Q: The target is an EthD domain-containing protein from Agaricomycetes, with this sequence: MTIRLLCFIKRLPGVSFEDFDHHWKNTHGRLVMTLSPIVEGRIKYIQLHCNAQSNALLQSATLPVMAYDGIAEFHAETVEEVLEMFGSKEYQEKVAFDEAALGFDRMAVQVMVGESHIPEPATK

The starting binder is a nanobody: EVQLVESGGGLVQAGGSLRLFCAASGFTFSNYAMAWLRQAPGKRREWVALIYSDGRTEYADSVKDRFTISRDNAKNTVSLQMNSLKPEDTAIYFCARLLGPAVDLWGQGTQVTVSS

Co-folded model of the target and the binder:
Amino acid sequence: MTIRLLCFIKRLPGVSFEDFDHHWKNTHGRLVMTLSPIVEGRIKYIQLHCNAQSNALLQSATLPVMAYDGIAEFHAETVEEVLEMFGSKEYQEKVAFDEAALGFDRMAVQVMVGESHIPEPATK
Amino acid sequence: EVQLVESGGGLVQAGGSLRLFCAASGFTFSNYAMAWLRQAPGKRREWVALIYSDGRTEYADSVKDRFTISRDNAKNTVSLQMNSLKPEDTAIYFCARLLGPAVDLWGQGTQVTVSS
Repeated sequence: MTIRLLCFIKRLPGVSFEDFDHHWKNTHGRLVMTLSPIVEGRIKYIQLHCNAQSNALLQSATLPVMAYDGIAEFHAETVEEVLEMFGSKEYQEKVAFDEAALGFDRMAVQVMVGESHIPEPATK
Repeated sequence: EVQLVESGGGLVQAGGSLRLFCAASGFTFSNYAMAWLRQAPGKRREWVALIYSDGRTEYADSVKDRFTISRDNAKNTVSLQMNSLKPEDTAIYFCARLLGPAVDLWGQGTQVTVSS
């Protein structure tokens, strides 16, 4: 059964969403994709990028929109696999250096783990 | 047991120097980026300095050129050399370990007080 570990991220004050979004997509994310567990298919990495126009629509409908700029998702067989990747020398050498250039607020990061379930329709 | 223990805090006069130490145990220290943060009374916790596993460093603008972070992977220690101290540097200083994008382990903190 596959778990999903979600890292909710927020940019530092003074970092434009455009600069953050561009760097995350085109530089930081590509570095993450070079990590051995991801290249080998043991961990799947997905980025969910905030859509400002759609969030504004939700706010006009008075829904409580979260104040995060995106979610980094890691899908794996176990949480321990993701934690091992995070604590690896490879992560430090390939990814951690770029975190300063990305400009996210490390103090604002929130983490959650879950499993996907697709319910069947109710029967009569 | 995984832990971080800070030491070296104290009272020092403005313009003086102080060196903080952080002892790490229970994990493969050389694999982790480590940091010093601080919290002054009534203020939010802020980054002071960061050292990556390969020795590269980053500093907050407010301490750049005055503070030096270093690590000794053989001794599992992180140090913060603080020179030209100002009253504004008064805070509790915390050693921290980063796991991926987040801080996952904190020390108890050590008080630094800079008198004018």

Numbering runs sequentially along each chain, not by an antibody scheme. Where does the nanobody sit?

A: All structures and outcomes here are predictions, and none rests on a binding measurement. The site spans the target's helical L83, F86, G87, Y91, Q92, A96, F97, E99, A100, R106 and M107, strand residues C7 and V111, and loop residues F104 and V109. The binder's CDR1 lies near G87 and Q92, CDR2 near F97, and CDR3 near F86 and R106, while its framework meets M107. Each variant is built on the reference, the best design so far, and compared with it.

Q: What does N31Q+D54K do? N31 in CDR1 touches target K89, and D54 in CDR2 has no steady partner.

A: The pair is predicted to be damaging, so the starting design remains the reference. No reliable pose emerges. Replacing an acid with lysine may be unfavorable, but that cannot be separated from the lengthening of residue 31.

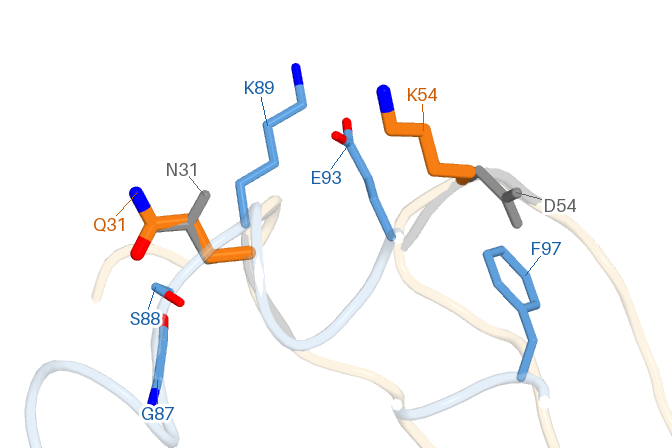
N31Q+D54K laid onto the starting design's pose near target K89 and F97, with old side chains gray, new ones orange and target residues blue. Only one of the repeated predictions is pictured each time, with dashes for its possible hydrogen bonds; the text goes by what most predictions agree on, which may be fewer bonds.

Q: And Y32L+A33P+A102L? In CDR1, Y32 rests on target G87 and A33's backbone hydrogen-bonds to Q92; A102 in CDR3 touches V109.

A: This variant is predicted to be advantageous and becomes the reference. L32 keeps G87, P33 rests against Q92 without the hydrogen bond, and L102 reaches F86. Binder L99 gains target L83, while S53 slips from Q92. Fuller hydrophobic packing around F86 may outweigh the losses, though no substitution is isolated.

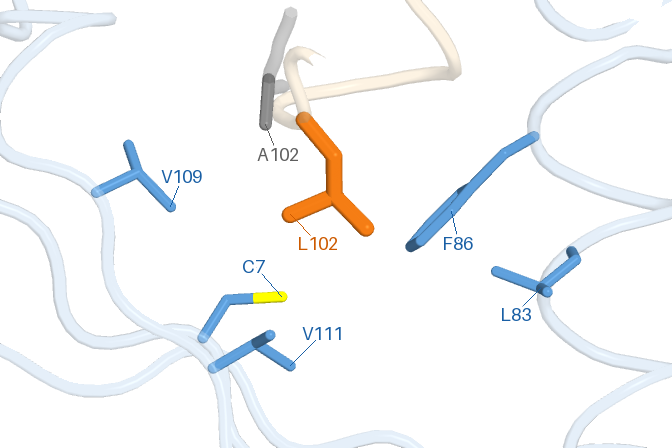
A102L among target C7, L83, F86, V109 and V111.

Q: What about G100L+L102A in CDR3? G100 grazes target F86, Y91, E99 and R106, and L102 lies against F86.

A: It is predicted to be severely damaging, with no trustworthy pose. Leucine may crowd the space where glycine sits, while alanine gives up hydrophobic bulk at 102.

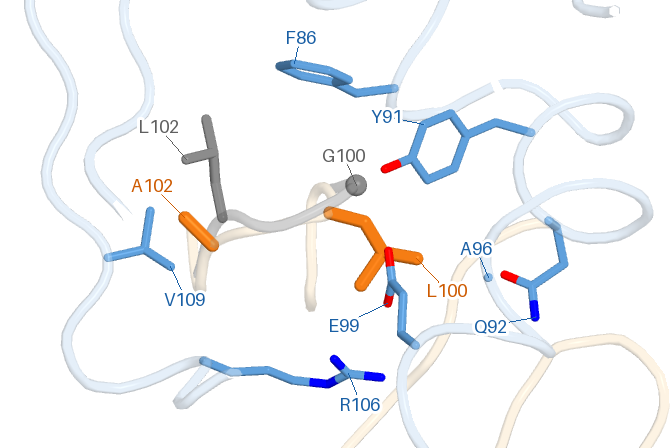
G100L+L102A near target F86, Y91, E99, R106 and V109.

Q: How does R56S+G100S fare? R56 in CDR2 leans on target F97, and G100 skims the same residues as before.

A: This too is predicted to be severely damaging, and the pose is uncertain. Serine lacks arginine's reach toward an aromatic ring. At 100, even a small side chain may not fit, or the loop may need glycine's backbone freedom.

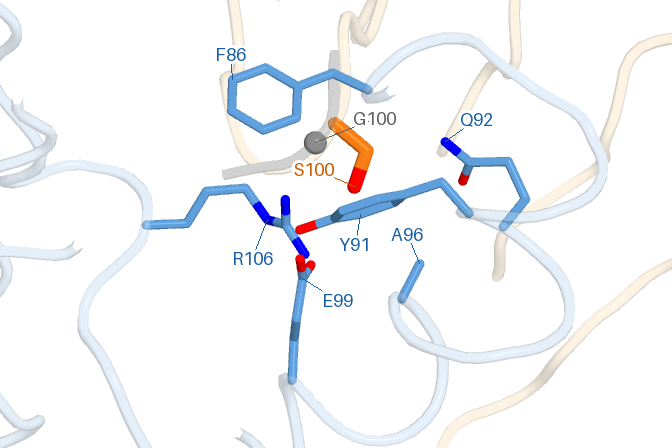
G100S near target F86, Y91, E99 and R106.

Q: What of L98I+D104S in CDR3? L98 contacts target R106, and D104 has no lasting contact.

A: The pair is predicted to be tolerated, with no real change, and is not carried forward. I98 keeps R106, binder V103 joins it, and S104 stays free. Swapping leucine for its isomer probably preserves much the same packing.

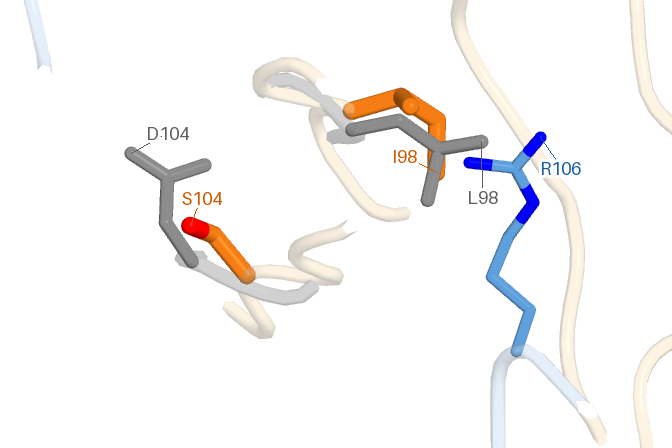
L98I+D104S beside target R106.

Q: And S53T+V103I? S53 in CDR2 only brushes target Q92, and V103 in CDR3 has no steady partner.

A: Both are kept, because the variant is predicted to be advantageous. T53 settles against Q92, and I103 reaches target M107. Each adds a methyl group, plausibly closing a small gap.

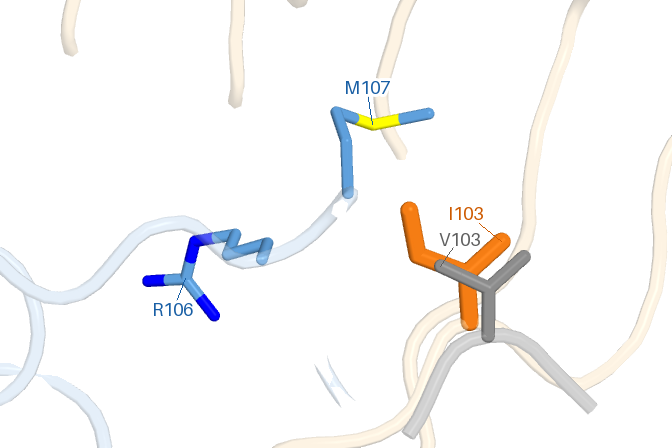
V103I beside target R106 and M107.

Q: What happens with R56L+L98Y+L99I? R56 lies on target F97, L98 now just grazes R106, and L99 contacts L83 and F86.

A: The combination is predicted to be heavily damaging and yields no dependable pose. Lost arginine reach, tyrosine bulk or branching close to the backbone at 99 could each contribute.

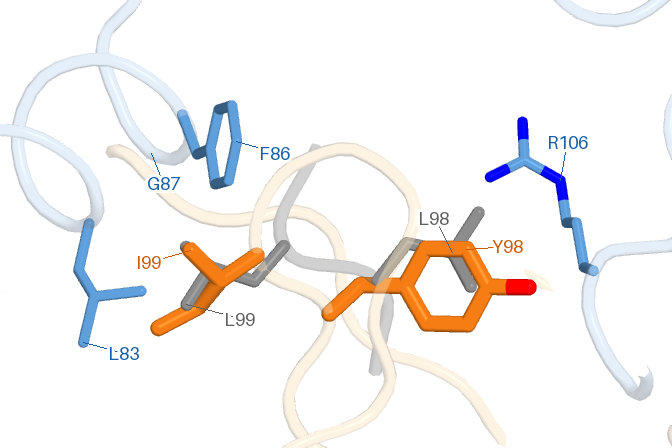
L98Y+L99I near target L83, F86, G87 and R106.

Q: And P33F+Y52F+L98I? P33 touches target Q92, and L98 grazes R106. Y52 in CDR2 covers A96 and F97 and hydrogen-bonds to A96's backbone.

A: This set is predicted to be damaging. F33 touches Q92 and A96, and both I98 and I103 meet R106, but F52 retains only F97. Losing the hydroxyl and its hydrogen bond may be the cost, or F33 may crowd its neighbors.

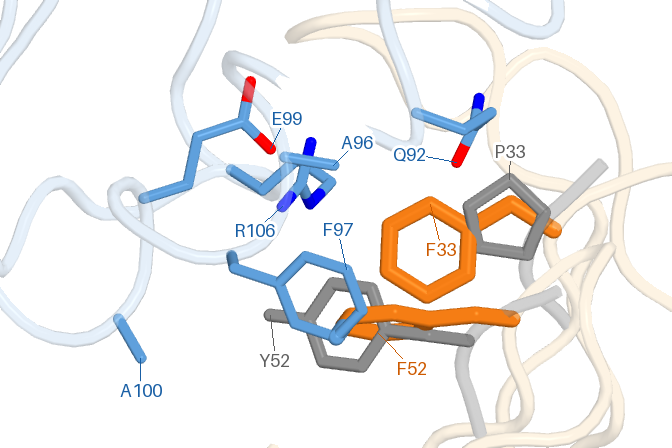
P33F+Y52F near target Q92, A96 and F97.

Q: What about F29V+L50D+L98I? F29 in CDR1 has no regular target contact; L50 in CDR2 and L98 each brush target R106.

A: Together they are predicted to be advantageous, giving a new reference. V29 stays free, and D50 only skims R106. However, I98 and I103 rest against that arginine, G100's backbone hydrogen-bonds to it, and binder W106 meets target M107. A nearby negative charge may help position the arginine. L98I also appears in variants that bring no gain, so it cannot take the credit alone.

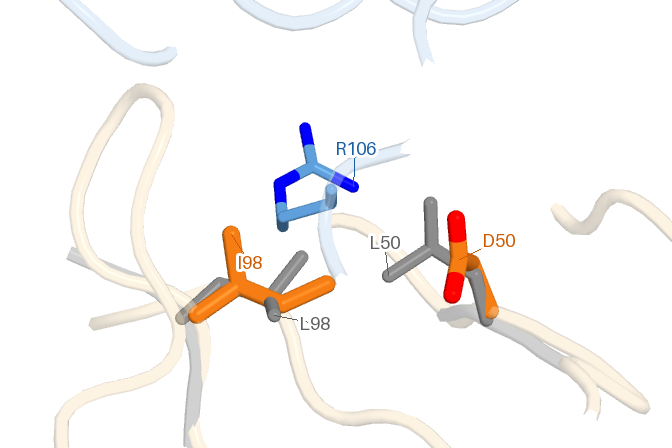
L50D+L98I around target R106.

Q: How about L32T+R56K+G100F? L32 sits on target G87, R56 on F97, and G100 has its backbone bond to R106.

A: The trio is predicted to be severely damaging, leaving no credible pose. A phenyl ring where glycine approaches the target closely is a likely problem, although the other substitutions may add to it.

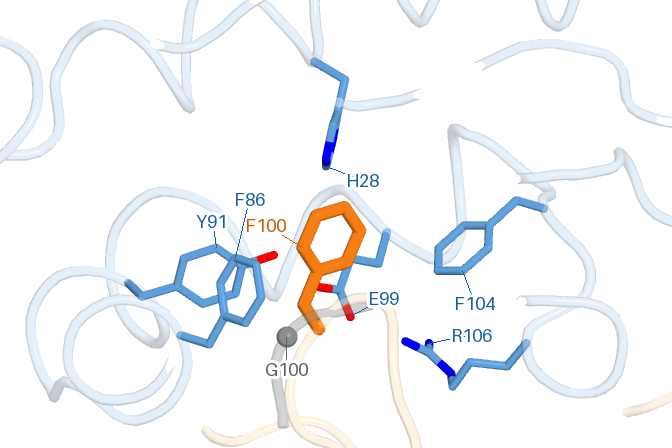
G100F near target F86, Y91, E99, F104 and R106.

Q: And E58Q+L102F? E58 in CDR2 touches target A100, and L102 now touches V111.

A: This pair is predicted to be advantageous and joins the reference. Q58 spans F97 and A100, and F102 nestles among C7, F86, V109 and V111, although L99 loses L83. The ring probably fills this hydrophobic patch better, and a neutral amide may suit the surface near F97. Their shares are unresolved.

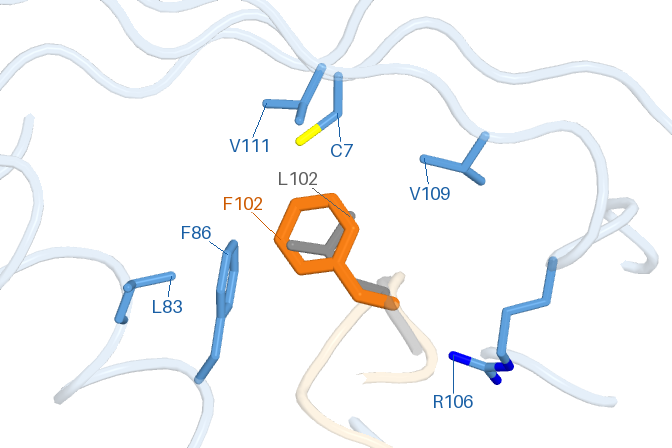
L102F among target C7, F86, V109 and V111.

Q: What does L32F+Y52G+T57I do? L32 contacts target G87, Y52 covers A96 and F97, and T57 in CDR2 grazes F97.

A: It is predicted to be strongly damaging. F32 hardly reaches G87, and neither G52 nor I57 holds a contact, though P33 meets Q92. Stripping the aromatic cover from A96 and F97 seems the likeliest cause.

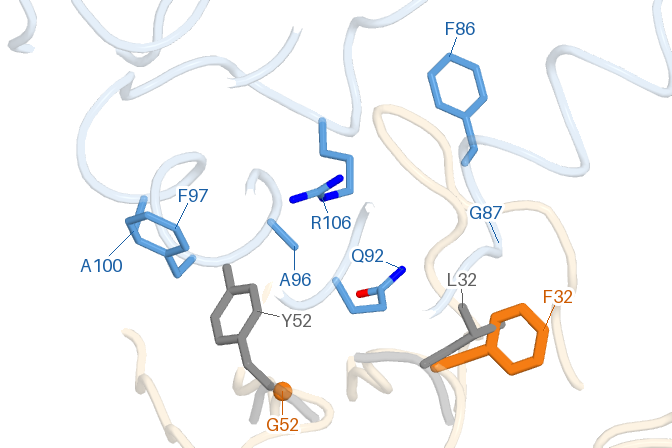
L32F+Y52G near target G87, A96 and F97.

Q: And R56Y+I98Y+F102Y? R56 touches target F97, I98 touches R106, and F102 lies among C7, F86, V109 and V111.

A: The tyrosines are predicted to be very damaging. Y56 loses F97, Y98 keeps R106, and Y102 holds only V109 and V111, while binder P101 picks up C7. A hydroxyl may be unwelcome in that hydrophobic patch, but the loss at 56 could matter too.

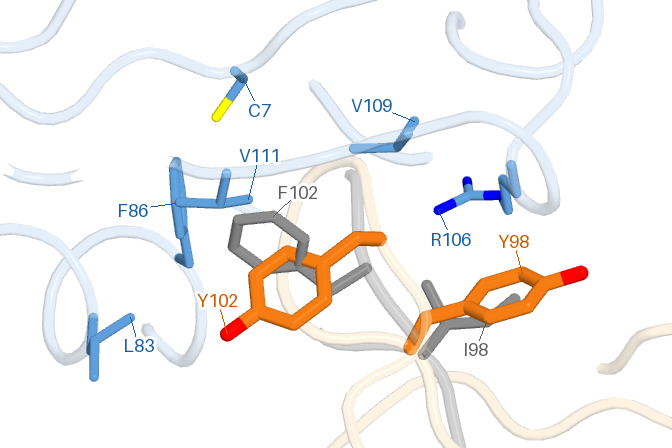
I98Y+F102Y near target C7, F86, R106, V109 and V111.

Q: What of L32V+Q58L+P101S? L32 rests on target G87, Q58 on F97 and A100, and P101 in CDR3 on F86 and F104.

A: This variant is predicted to be severely damaging. V32 merely brushes Q92, and L58 keeps only F97. S101 retains F104 and hydrogen-bonds to Y91 and E99, D50 forms a salt bridge with R106, and Y52 bonds to A96's backbone. Yet L99 and residue 101 leave F86, T53 leaves Q92, and G100 loses its bond. The new polar contacts apparently cannot replace the packing and loop shape that proline may support.

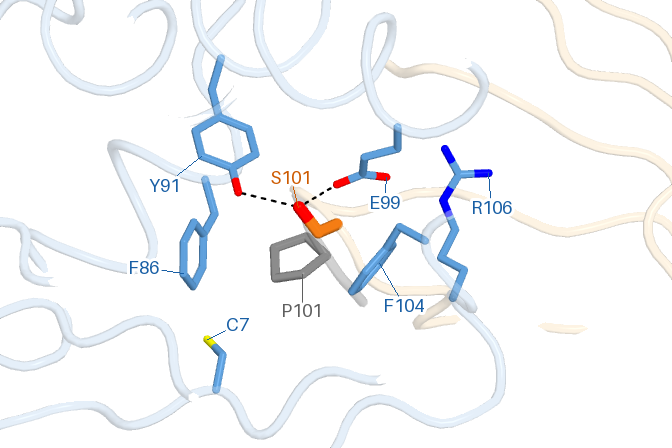
P101S near target F86, Y91, E99 and F104.

Q: And L32I+G100M? L32 lies on target G87, and G100's backbone bonds to R106.

A: The pair is predicted to be strongly damaging. I32 just grazes Q92. M100 reaches Y91, A96 and E99, and D50 pairs with R106, but the backbone bond and I103's contact with R106 disappear. Making room for methionine probably displaces CDR3, consistent with the other replacements of G100.

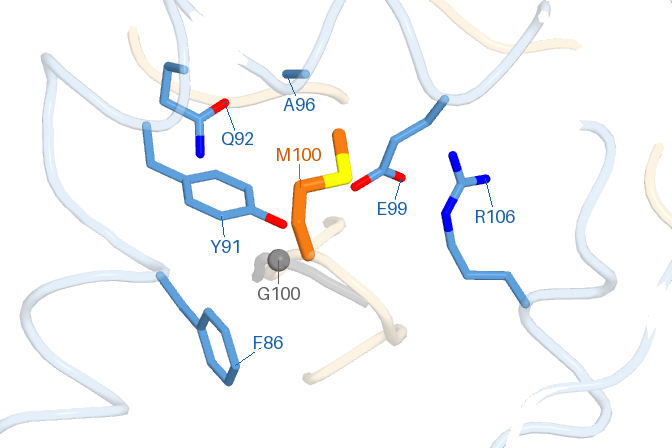
G100M near target Y91, A96, E99 and R106.

Q: What about T53S+I98V? T53 touches target Q92, and I98 touches R106.

A: The variant is predicted to be damaging, so the reference stands. S53 and V98 keep the same partners, so contacts alone do not explain it. Losing a methyl group at each position may loosen the fit.

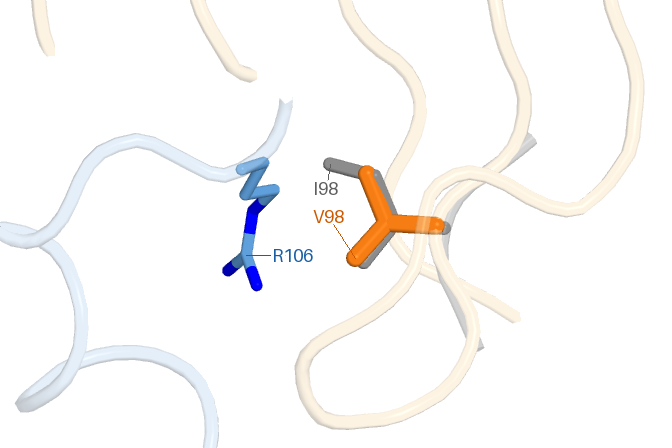
I98V beside target R106.

Q: Which design is best overall?

A: The one carrying F29V+Y32L+A33P+L50D+S53T+E58Q+L98I+A102F+V103I. It is predicted to be far better than the start, with a confidently modelled interface. Its sequence is: EVQLVESGGGLVQAGGSLRLFCAASGFTVSNLPMAWLRQAPGKRREWVADIYTDGRTQYADSVKDRFTISRDNAKNTVSLQMNSLKPEDTAIYFCARILGPFIDLWGQGTQVTVSS

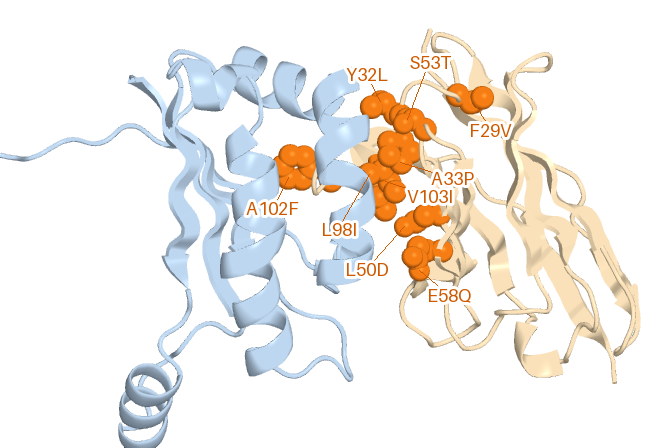
The final complex, with the target pale blue, the binder pale orange and side chains that differ from the start as orange spheres.

Q: What does this target want from a binder?

A: The predictions favor a closely fitting, hydrophobic CDR3. Binder L99 and P101 cover target F86, with P101 also on F104, and F102 fills the patch of C7, F86, V109 and V111. Glycine at 100 offers its backbone to target R106, which I98 and I103 flank with D50 nearby.

In CDR2, they favor aromatic Y52 on target A96 and F97, long R56 on F97, neutral Q58 on F97 and A100, and T53 on Q92. In CDR1, leucine at 32 suits target G87, while framework L37, R45 and W106 cover target M107.

They disfavor side chains at binder position 100, added hydroxyls at 101 or 102, tyrosine or valine at 98, and replacing L32, Y52 or R56. Because the substitutions come in groups, these preferences are inferences, best supported where a pattern recurs, as at G100.